Researcher: Which surface does this antibody Fv cover on the molybdopterin synthase sulfur carrier subunit from Candidatus Marsarchaeota group 2?

The target is: MTRQVFVLRVKTKTLGWLRQNGANQEVVELDDRATLIKALRTVFNQSVLERIVRNGRISNQVIVLVNGVDANLIGGLDAELKDGDELTLIPVVHGG

The starting binder is: VH: EVQLVESGGGLVKPGGSLRLSCAASGFIFDDSYMHWVRQTPEKRLEWVATISEFGSKTYFPDSVKGRFTISRDNAKNSLYLQMNSLRAEDTAVYYCARSTTIRNNSYPEVETVWGQGTTVTVSS VL: DIVMTQTPLSLSVTPGQPASISCKSSQRLVRSNGVTYLNWYLQKPGQSPQLLIYYVSNRASGVPDRFSGSGSGTDFTLKISRVEAEDVGVYYCMQDVTNLTTFGGGTKVEIK

In silico complex, binder last:
């Protein structure tokens, strides 16, 4: 078996309305040097993506963590991902 | 059709400024890093600037750092290069470029797109 | 900066004959993910550069199989098994192992 061209493998965990097909965890393959926005577009259909990404930013209705760190602290949608990274997407719930 | 079209080149005196533009079409613009690469009259290729998908990360070689800035307007599918304190050695054809990975079957493939270039001449 | 040194500077080839271009880097071009970020471009007369080979040995879409790349560490080679008239132009190696991309000086290929 010859060595394959290496790609990033990223785990996603989703909660609430962010789940697709009933699953709350997936592994996705991305190109080398993929950023958060590339991962989100790979994982989510357009209708869900529009609720996550608004005006070029992560929506205030979603918390996105990269290995437990708020993505906004490491570049937001531009955050560079590494092989084995884990993305966690958590809906923000308002009181009431 | 994927296209990149540069504009804004011209003749400028040393110490002057110039702003280049690159209009993009046929692909999702805010899904890729964008680059400026220049080609000198001696036909050397020199990378000039890189910007992340939403502009929070920028990179420059030492030869232009502090003089050039890169920006993008994702609503207009446009990339810009602001060149200040221009020098004779900045004379070149300036290309905007995109490199991306596309998954085809089970193997990823790298694709690149370069514009046709815009000429900048820095001369007294 | 990573210096990329190409040899020869120019190459004059009889049609149908092989050609070989060397590229040597001042540092290794591999990242911890095991990928070696060495690419080859061709600029045909009057055109923008186009990608030929990425990650040492992978042909870009639409590139004929007479083009092949090889190498490891700091030493890389582009080969054209049978040079055709449309292969004339300037060939560049390029590294993008970091976000500080550098190109080789170019190799002009001509038909004699």
């Amino acid at each position: 078996m010859t060595r394959q061209v290496f790609v990033l493998r990223v785990k996603t965990k989703t909660l609430g309305w962010l789940r697709q097909n009933g699953a709350n965890q997936e592994v996705v393959e991305l190109d080398d040097r993929a950023t958060l926005i590339k991962a989100l577009r790979t994982v989510f259909n357009q209708s869900v993506l529009e609720r996550i990404v608004r005006n070029g930013r992560i929506s205030n209705q979603v918390i996105v963590l990269v290995n437990g760190v708020d993505a906004n602290l490491i570049g937001g949608l531009d955050a560079e991902l590494k092989d084995g990274d884990e993305l966690t997407l958590i809906p923000v719930v308002h009181g009431g | 059709e994927v296209q990149l079209v540069e504009s804004g080149g011209g003749l400028v005196k040393p110490g002057g400024s110039l702003r280049l533009s690159c209009a993009a079409s046929g692909f999702i613009f805010d899904d890729s890093y964008m680059h400026w690469v220049r080609q000198t009259p001696e036909k050397r290729l020199e990378w000039v600037a890189t910007i992340s998908e939403f502009g929070s990360k920028t990179y420059f070689p030492d030869s232009v750092k502090g003089r050039f800035t890169i920006s993008r307007d994702n609503a207009k599918n446009s990339l810009y290069l602001q060149m200040n304190s221009l020098r004779a050695e900045d004379t070149a054809v300036y290309y905007c470029a995109r490199s991306t990975t596309i998954r085809n079957n089970s193997y990823p493939e790298v694709e690149t797109v370069w514009g046709q270039g815009t000429t900048v001449t820095v001369s007294s | 900066d990573i210096v990329m040194t190409q040899t020869p500077l120019s190459l004059s080839v009889t049609p149908g004959q092989p050609a070989s271009i060397s590229c040597k880097s001042s540092q290794r071009l591999v990242r911890s993910n095991g990928v070696t970020y060495l690419n080859w471009y061709l600029q045909k007369p009057g055109q923008s550069p186009q990608l030929l080979i990425y990650y040492v040995s992978n042909r870009a879409s639409g590139v004929p199989d007479r083009f092949s790349g090889s190498g490891s560490g700091t030493d890389f080679t582009l080969k054209i098994s049978r040079v055709e008239a449309e292969d004339v132009g300037v060939y560049y190696c390029m590294q993008d192992v970091t976000n500080l991309t550098t190109f080789g000086g170019g190799t002009k290929v001509e038909i004699k």

Modeller: It covers the N-terminal stretch, charged loops and part of a helix. The structures and binding effects are all computed, so experiments could show something different. HC and LC mark the binder's heavy and light chains, each numbered sequentially.

Researcher: What happens with arginine in place of LC Asn99, in CDR-L3?

Modeller: The modelled interface improves greatly, making this the baseline. Asparagine has no stable contact, whereas arginine forms a salt bridge with target Glu80. That pairing apparently outweighs repulsion from nearby target Arg33.

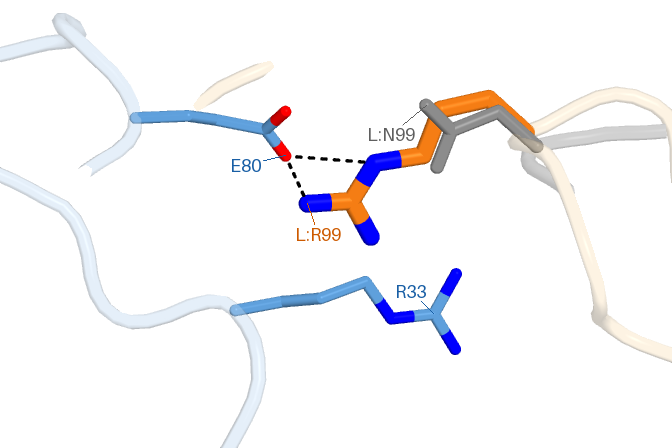
Arginine (orange) in place of LC Asn99 (gray), with target Arg33 and Glu80 (blue). In every panel, a dashed line is a polar contact in that particular model; a bond that most other predictions lack is treated as absent in the text.

Researcher: And alanine in place of HC Ser56, with serine in place of LC Thr98?

Modeller: The variant ranks better, and both mutations carry forward. In CDR-H2, alanine gives up serine's side-chain hydrogen bond to target Asp78, keeps the backbone bond and packing, and adds contact with target Gly75. LC position 98 only grazes target Arg33 either way. Neither mutation can be credited alone.

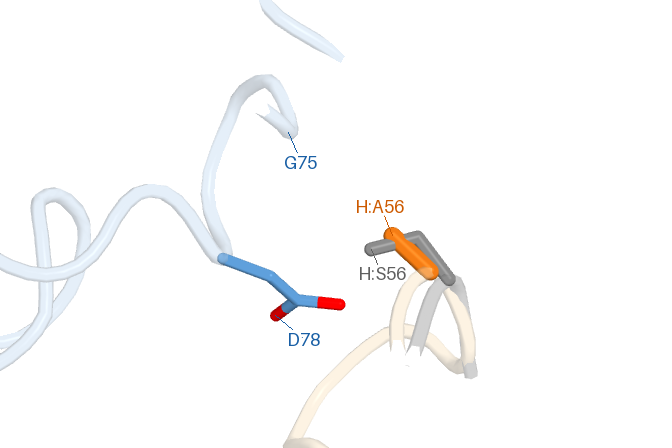
Alanine in place of HC Ser56, with target Gly75 and Asp78.

Researcher: What about tyrosine in place of HC Ile28, with methionine in place of HC Arg103?

Modeller: The predicted effect is negative, so the baseline stays. In CDR-H1, tyrosine loses a faint contact with target Arg41. In CDR-H3, methionine trades a salt bridge to target Glu29 for packing against target Val7. Either could be responsible.

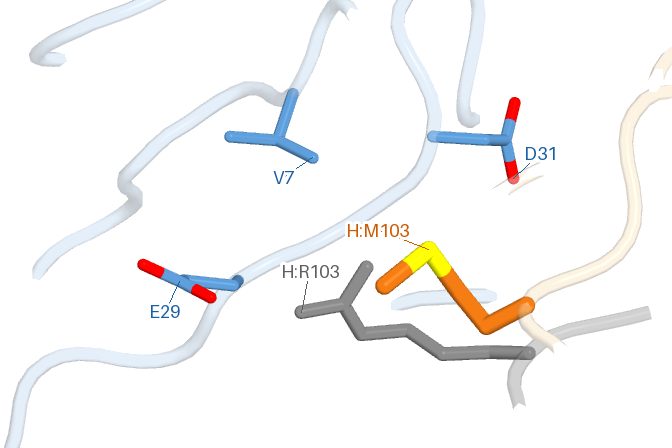
Methionine in place of HC Arg103, with target Val7, Glu29 and Asp31.

Researcher: Tyrosine in place of LC Val35, with asparagine in place of LC Arg99?

Modeller: The modelled interface deteriorates sharply, and both are dropped. The CDR-L1 valine rests against target Phe6, while tyrosine only brushes target Gln4, Val5 and Phe6. Asparagine forfeits the bridge to target Glu80, and LC Asp96 loses its bridge to target Arg33. Undoing the earlier gain probably contributes, but tyrosine's share is unknown.

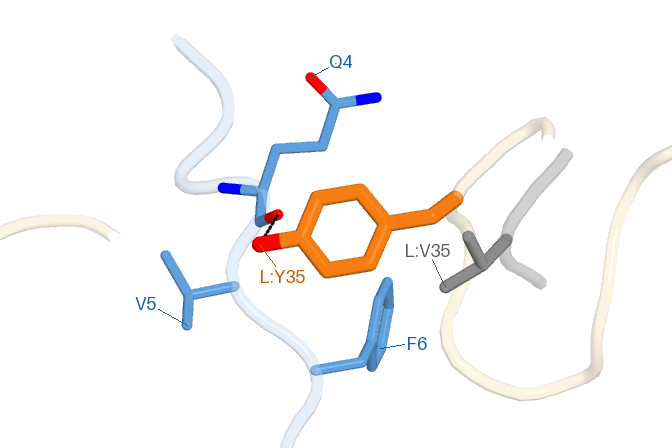
Tyrosine in place of LC Val35, with target Gln4, Val5 and Phe6.

Researcher: Serine in place of HC Asp30, in CDR-H1?

Modeller: That ranks worse and is set aside. Serine still hydrogen-bonds to target Arg41 but cannot form aspartate's salt bridge, and HC Asp31 loses its bridge to target Lys38. This basic patch seems to prefer a negative charge.

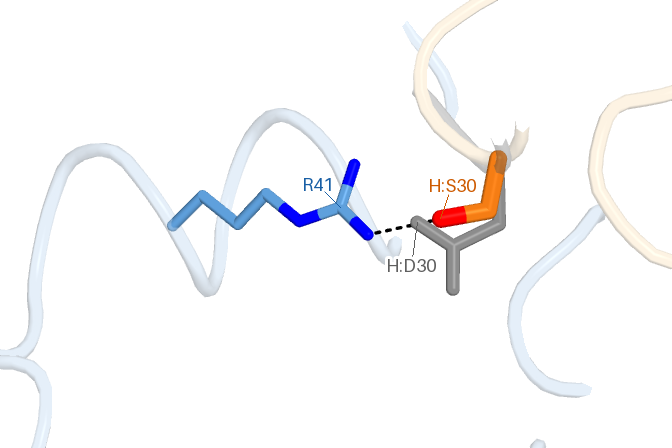
Serine in place of HC Asp30, with target Arg41.

Researcher: Leucine in place of LC Val97, in CDR-L3?

Modeller: The predicted effect is neutral, so valine stays. Both residues merely skim target Arg33, suggesting that the extra carbon finds little to pack against.

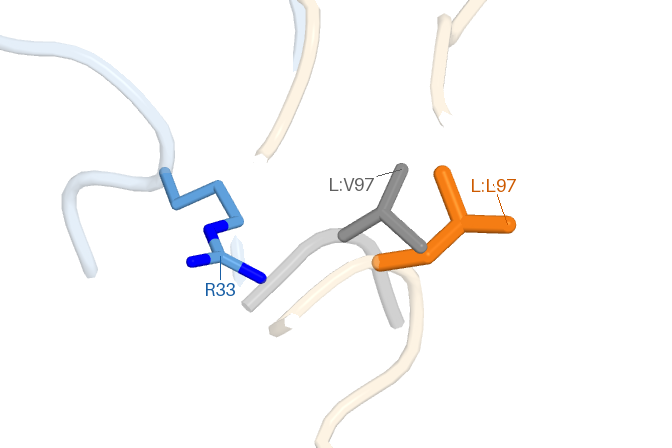
Leucine in place of LC Val97, with target Arg33.

Researcher: How about tryptophan in place of its neighbour, LC Asp96?

Modeller: It ranks about level with the baseline, which stands. The backbone hydrogen bond to target Arg33 survives, and packing replaces the salt bridge. An aromatic ring against arginine may compensate for the lost charge pair, though contacts also shift around the target's N-terminus.

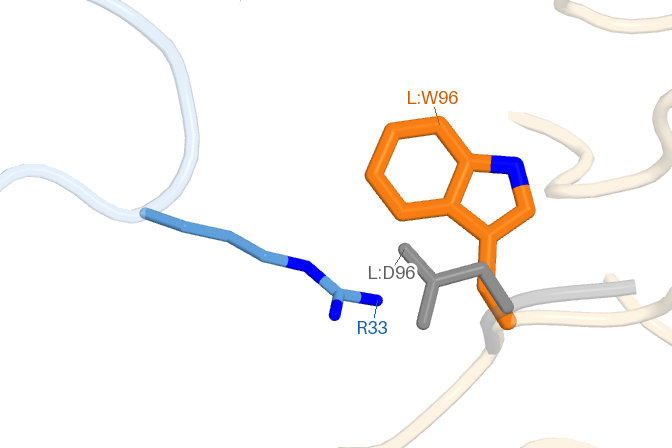
Tryptophan in place of LC Asp96, with target Arg33.

Researcher: Tryptophan in place of HC Tyr107, in CDR-H3?

Modeller: The modelled interface holds steady, and tyrosine is retained. Packing moves from target Arg3 to Val5, plausibly an even exchange along the same loop.

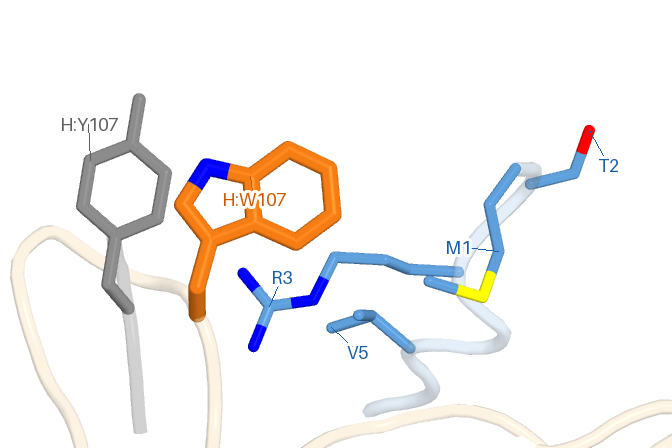
Tryptophan in place of HC Tyr107, with target Met1, Thr2, Arg3 and Val5.

Researcher: Tyrosine in place of LC Arg99?

Modeller: Here the predicted effect is negative, so arginine remains. It lies against target Arg33 and bridges to Glu80, whereas tyrosine hardly reaches either. Together with the asparagine result, this suggests that a long, positive side chain supplies something bulk alone cannot.

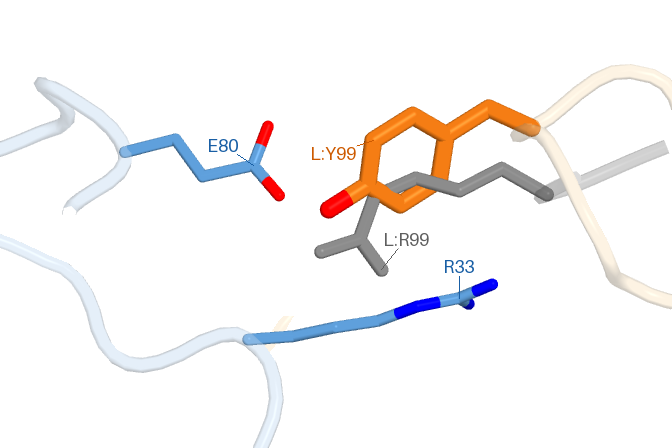
Tyrosine in place of LC Arg99, with target Arg33 and Glu80.

Researcher: Threonine in place of HC Ile28?

Modeller: The ranking is essentially unchanged, and the baseline stays. Either residue makes only glancing contact with target Arg41. HC Asp31 loses its bridge to target Lys38 without evident cost, so that pairing may be dispensable.

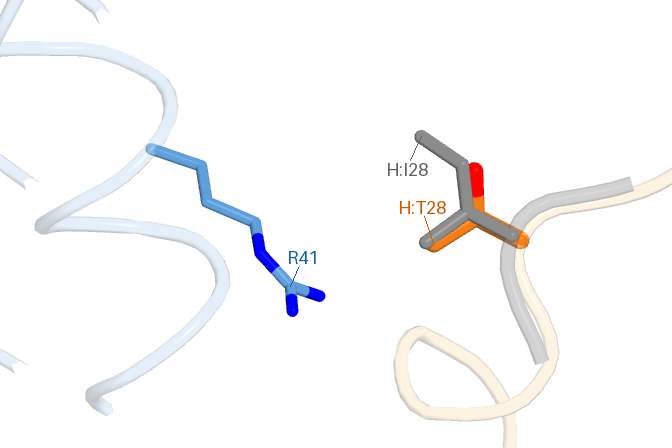
Threonine in place of HC Ile28, with target Arg41.

Researcher: What does isoleucine in place of HC Asp31 do?

Modeller: It ranks far worse and is discarded. This CDR-H1 aspartate bridges to target Lys38 and Arg41, with a backbone hydrogen bond to the lysine. Isoleucine offers only packing against target Ile37 and Arg41, and HC Asp30 loses its backbone bond to that arginine. Hydrophobic contact appears a poor substitute for charge here.

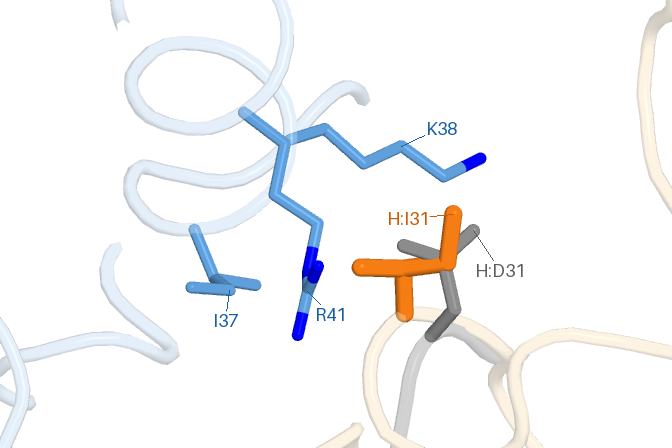
Isoleucine in place of HC Asp31, with target Ile37, Lys38 and Arg41.

Researcher: Glutamate in place of HC Ile28?

Modeller: The predicted effect is negligible, so isoleucine stays. Its faint contact with target Arg41 disappears, and glutamate finds no lasting partner, although HC Arg103 gains a bridge to target Asp31. Simply being near the basic patch seems insufficient for an acid.

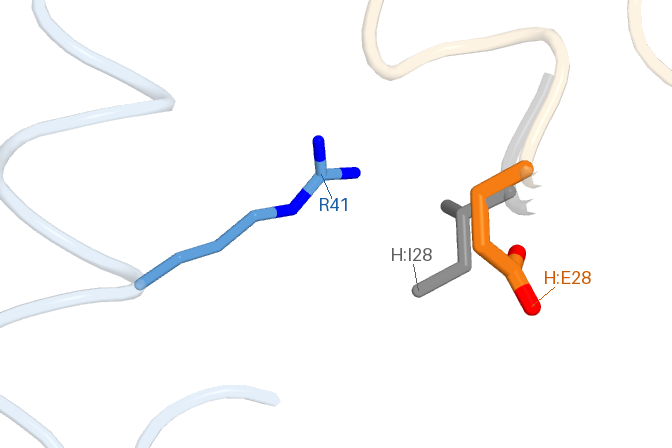
Glutamate in place of HC Ile28, with target Arg41.

Researcher: Phenylalanine in place of LC Tyr54, in the framework?

Modeller: This variant ranks about the same and is not adopted. Neither ring contacts the target consistently, which probably explains why the hydroxyl matters little.

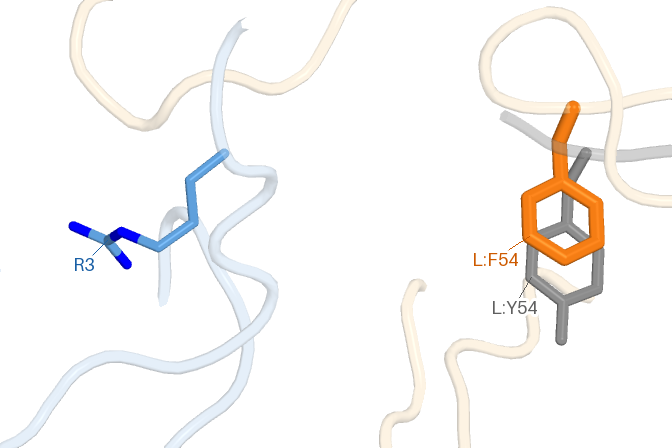
Phenylalanine in place of LC Tyr54, with target Arg3.

Researcher: Threonine in place of HC Asp31, with aspartate in place of HC Ser52?

Modeller: The predicted effect is strongly negative, and neither is kept. The variant's placement is too uncertain to describe new contacts. Judging from the baseline, threonine removes the charge that pairs with target Lys38 and Arg41, while aspartate puts an acid where the CDR-H2 serine hydrogen-bonds to target Asp78. Lost attraction, new repulsion or both could explain it.

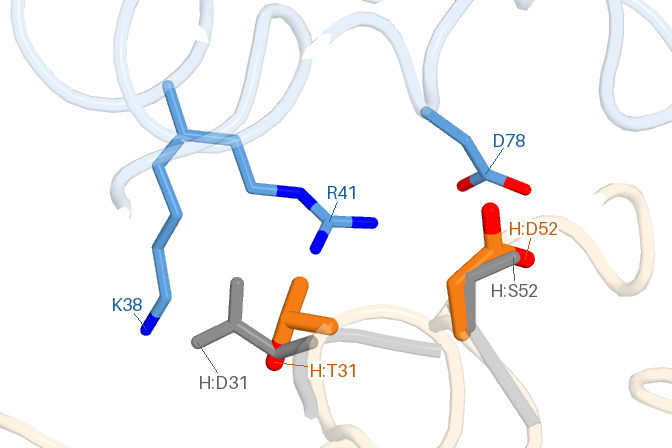
Threonine in place of HC Asp31 and aspartate in place of HC Ser52, laid onto the baseline's pose, with target Lys38, Arg41 and Asp78.

Researcher: Leucine in place of HC Arg103?

Modeller: The modelled interface improves, and leucine joins the baseline. The salt bridge to target Glu29 gives way to packing against target Val7, Glu29, Leu30 and Asp31. HC Ser106 and Tyr59 gain hydrogen bonds to target Glu29 and Glu80 respectively, while the bridge to target Lys38 goes and N-terminal packing shifts. Leucine's branched shape may suit this spot. Methionine's packing was narrower, but its accompanying mutation clouds the comparison.

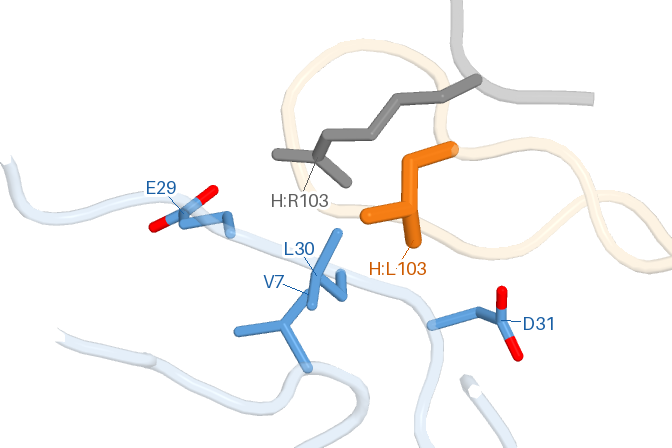
Leucine in place of HC Arg103, with target Val7, Glu29, Leu30 and Asp31.

Researcher: Which design ranks best overall?

Modeller: The one combining HC Ala56 and Leu103 with LC Ser98 and Arg99. It ranks far better than the start, and its interface is confidently predicted.

Its sequence is: VH: EVQLVESGGGLVKPGGSLRLSCAASGFIFDDSYMHWVRQTPEKRLEWVATISEFGAKTYFPDSVKGRFTISRDNAKNSLYLQMNSLRAEDTAVYYCARSTTILNNSYPEVETVWGQGTTVTVSS VL: DIVMTQTPLSLSVTPGQPASISCKSSQRLVRSNGVTYLNWYLQKPGQSPQLLIYYVSNRASGVPDRFSGSGSGTDFTLKISRVEAEDVGVYYCMQDVSRLTTFGGGTKVEIK

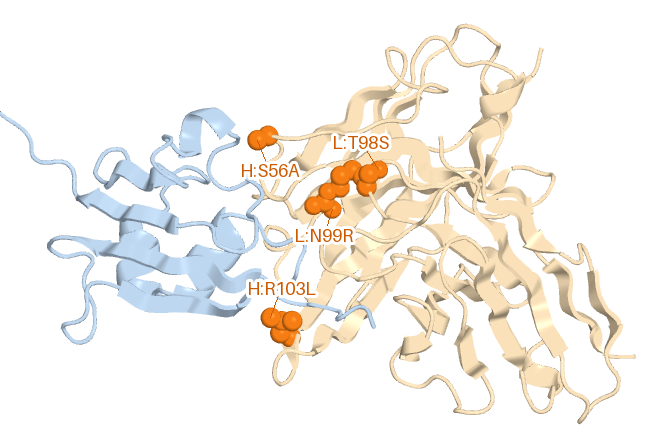
The final complex, with the target pale blue, the binder pale orange and side chains that differ from the start as orange spheres.

Researcher: So what does this target want from a binder?

Modeller: The predictions favor aspartates at HC 30 and 31 facing target Arg41, arginine at LC 99 reaching target Glu80, and leucine at HC 103 against target Val7 and the strand around Glu29. Target Asp78 is held by HC Ser52 and the CDR-H2 backbone, with a small residue at HC 56. HC Phe54 against target Ile37, LC Tyr37 against target Asp32 and Arg33, and LC Val35 against target Phe6 also supply contacts, though no variant isolates them.

The predictions offer little gain from the single mutations at HC 28 and 107 or LC 54, 96 and 97. They argue against neutralizing either CDR-H1 aspartate or LC Arg99 and, less certainly, against an acid at HC 52 or a bulky ring at LC 35.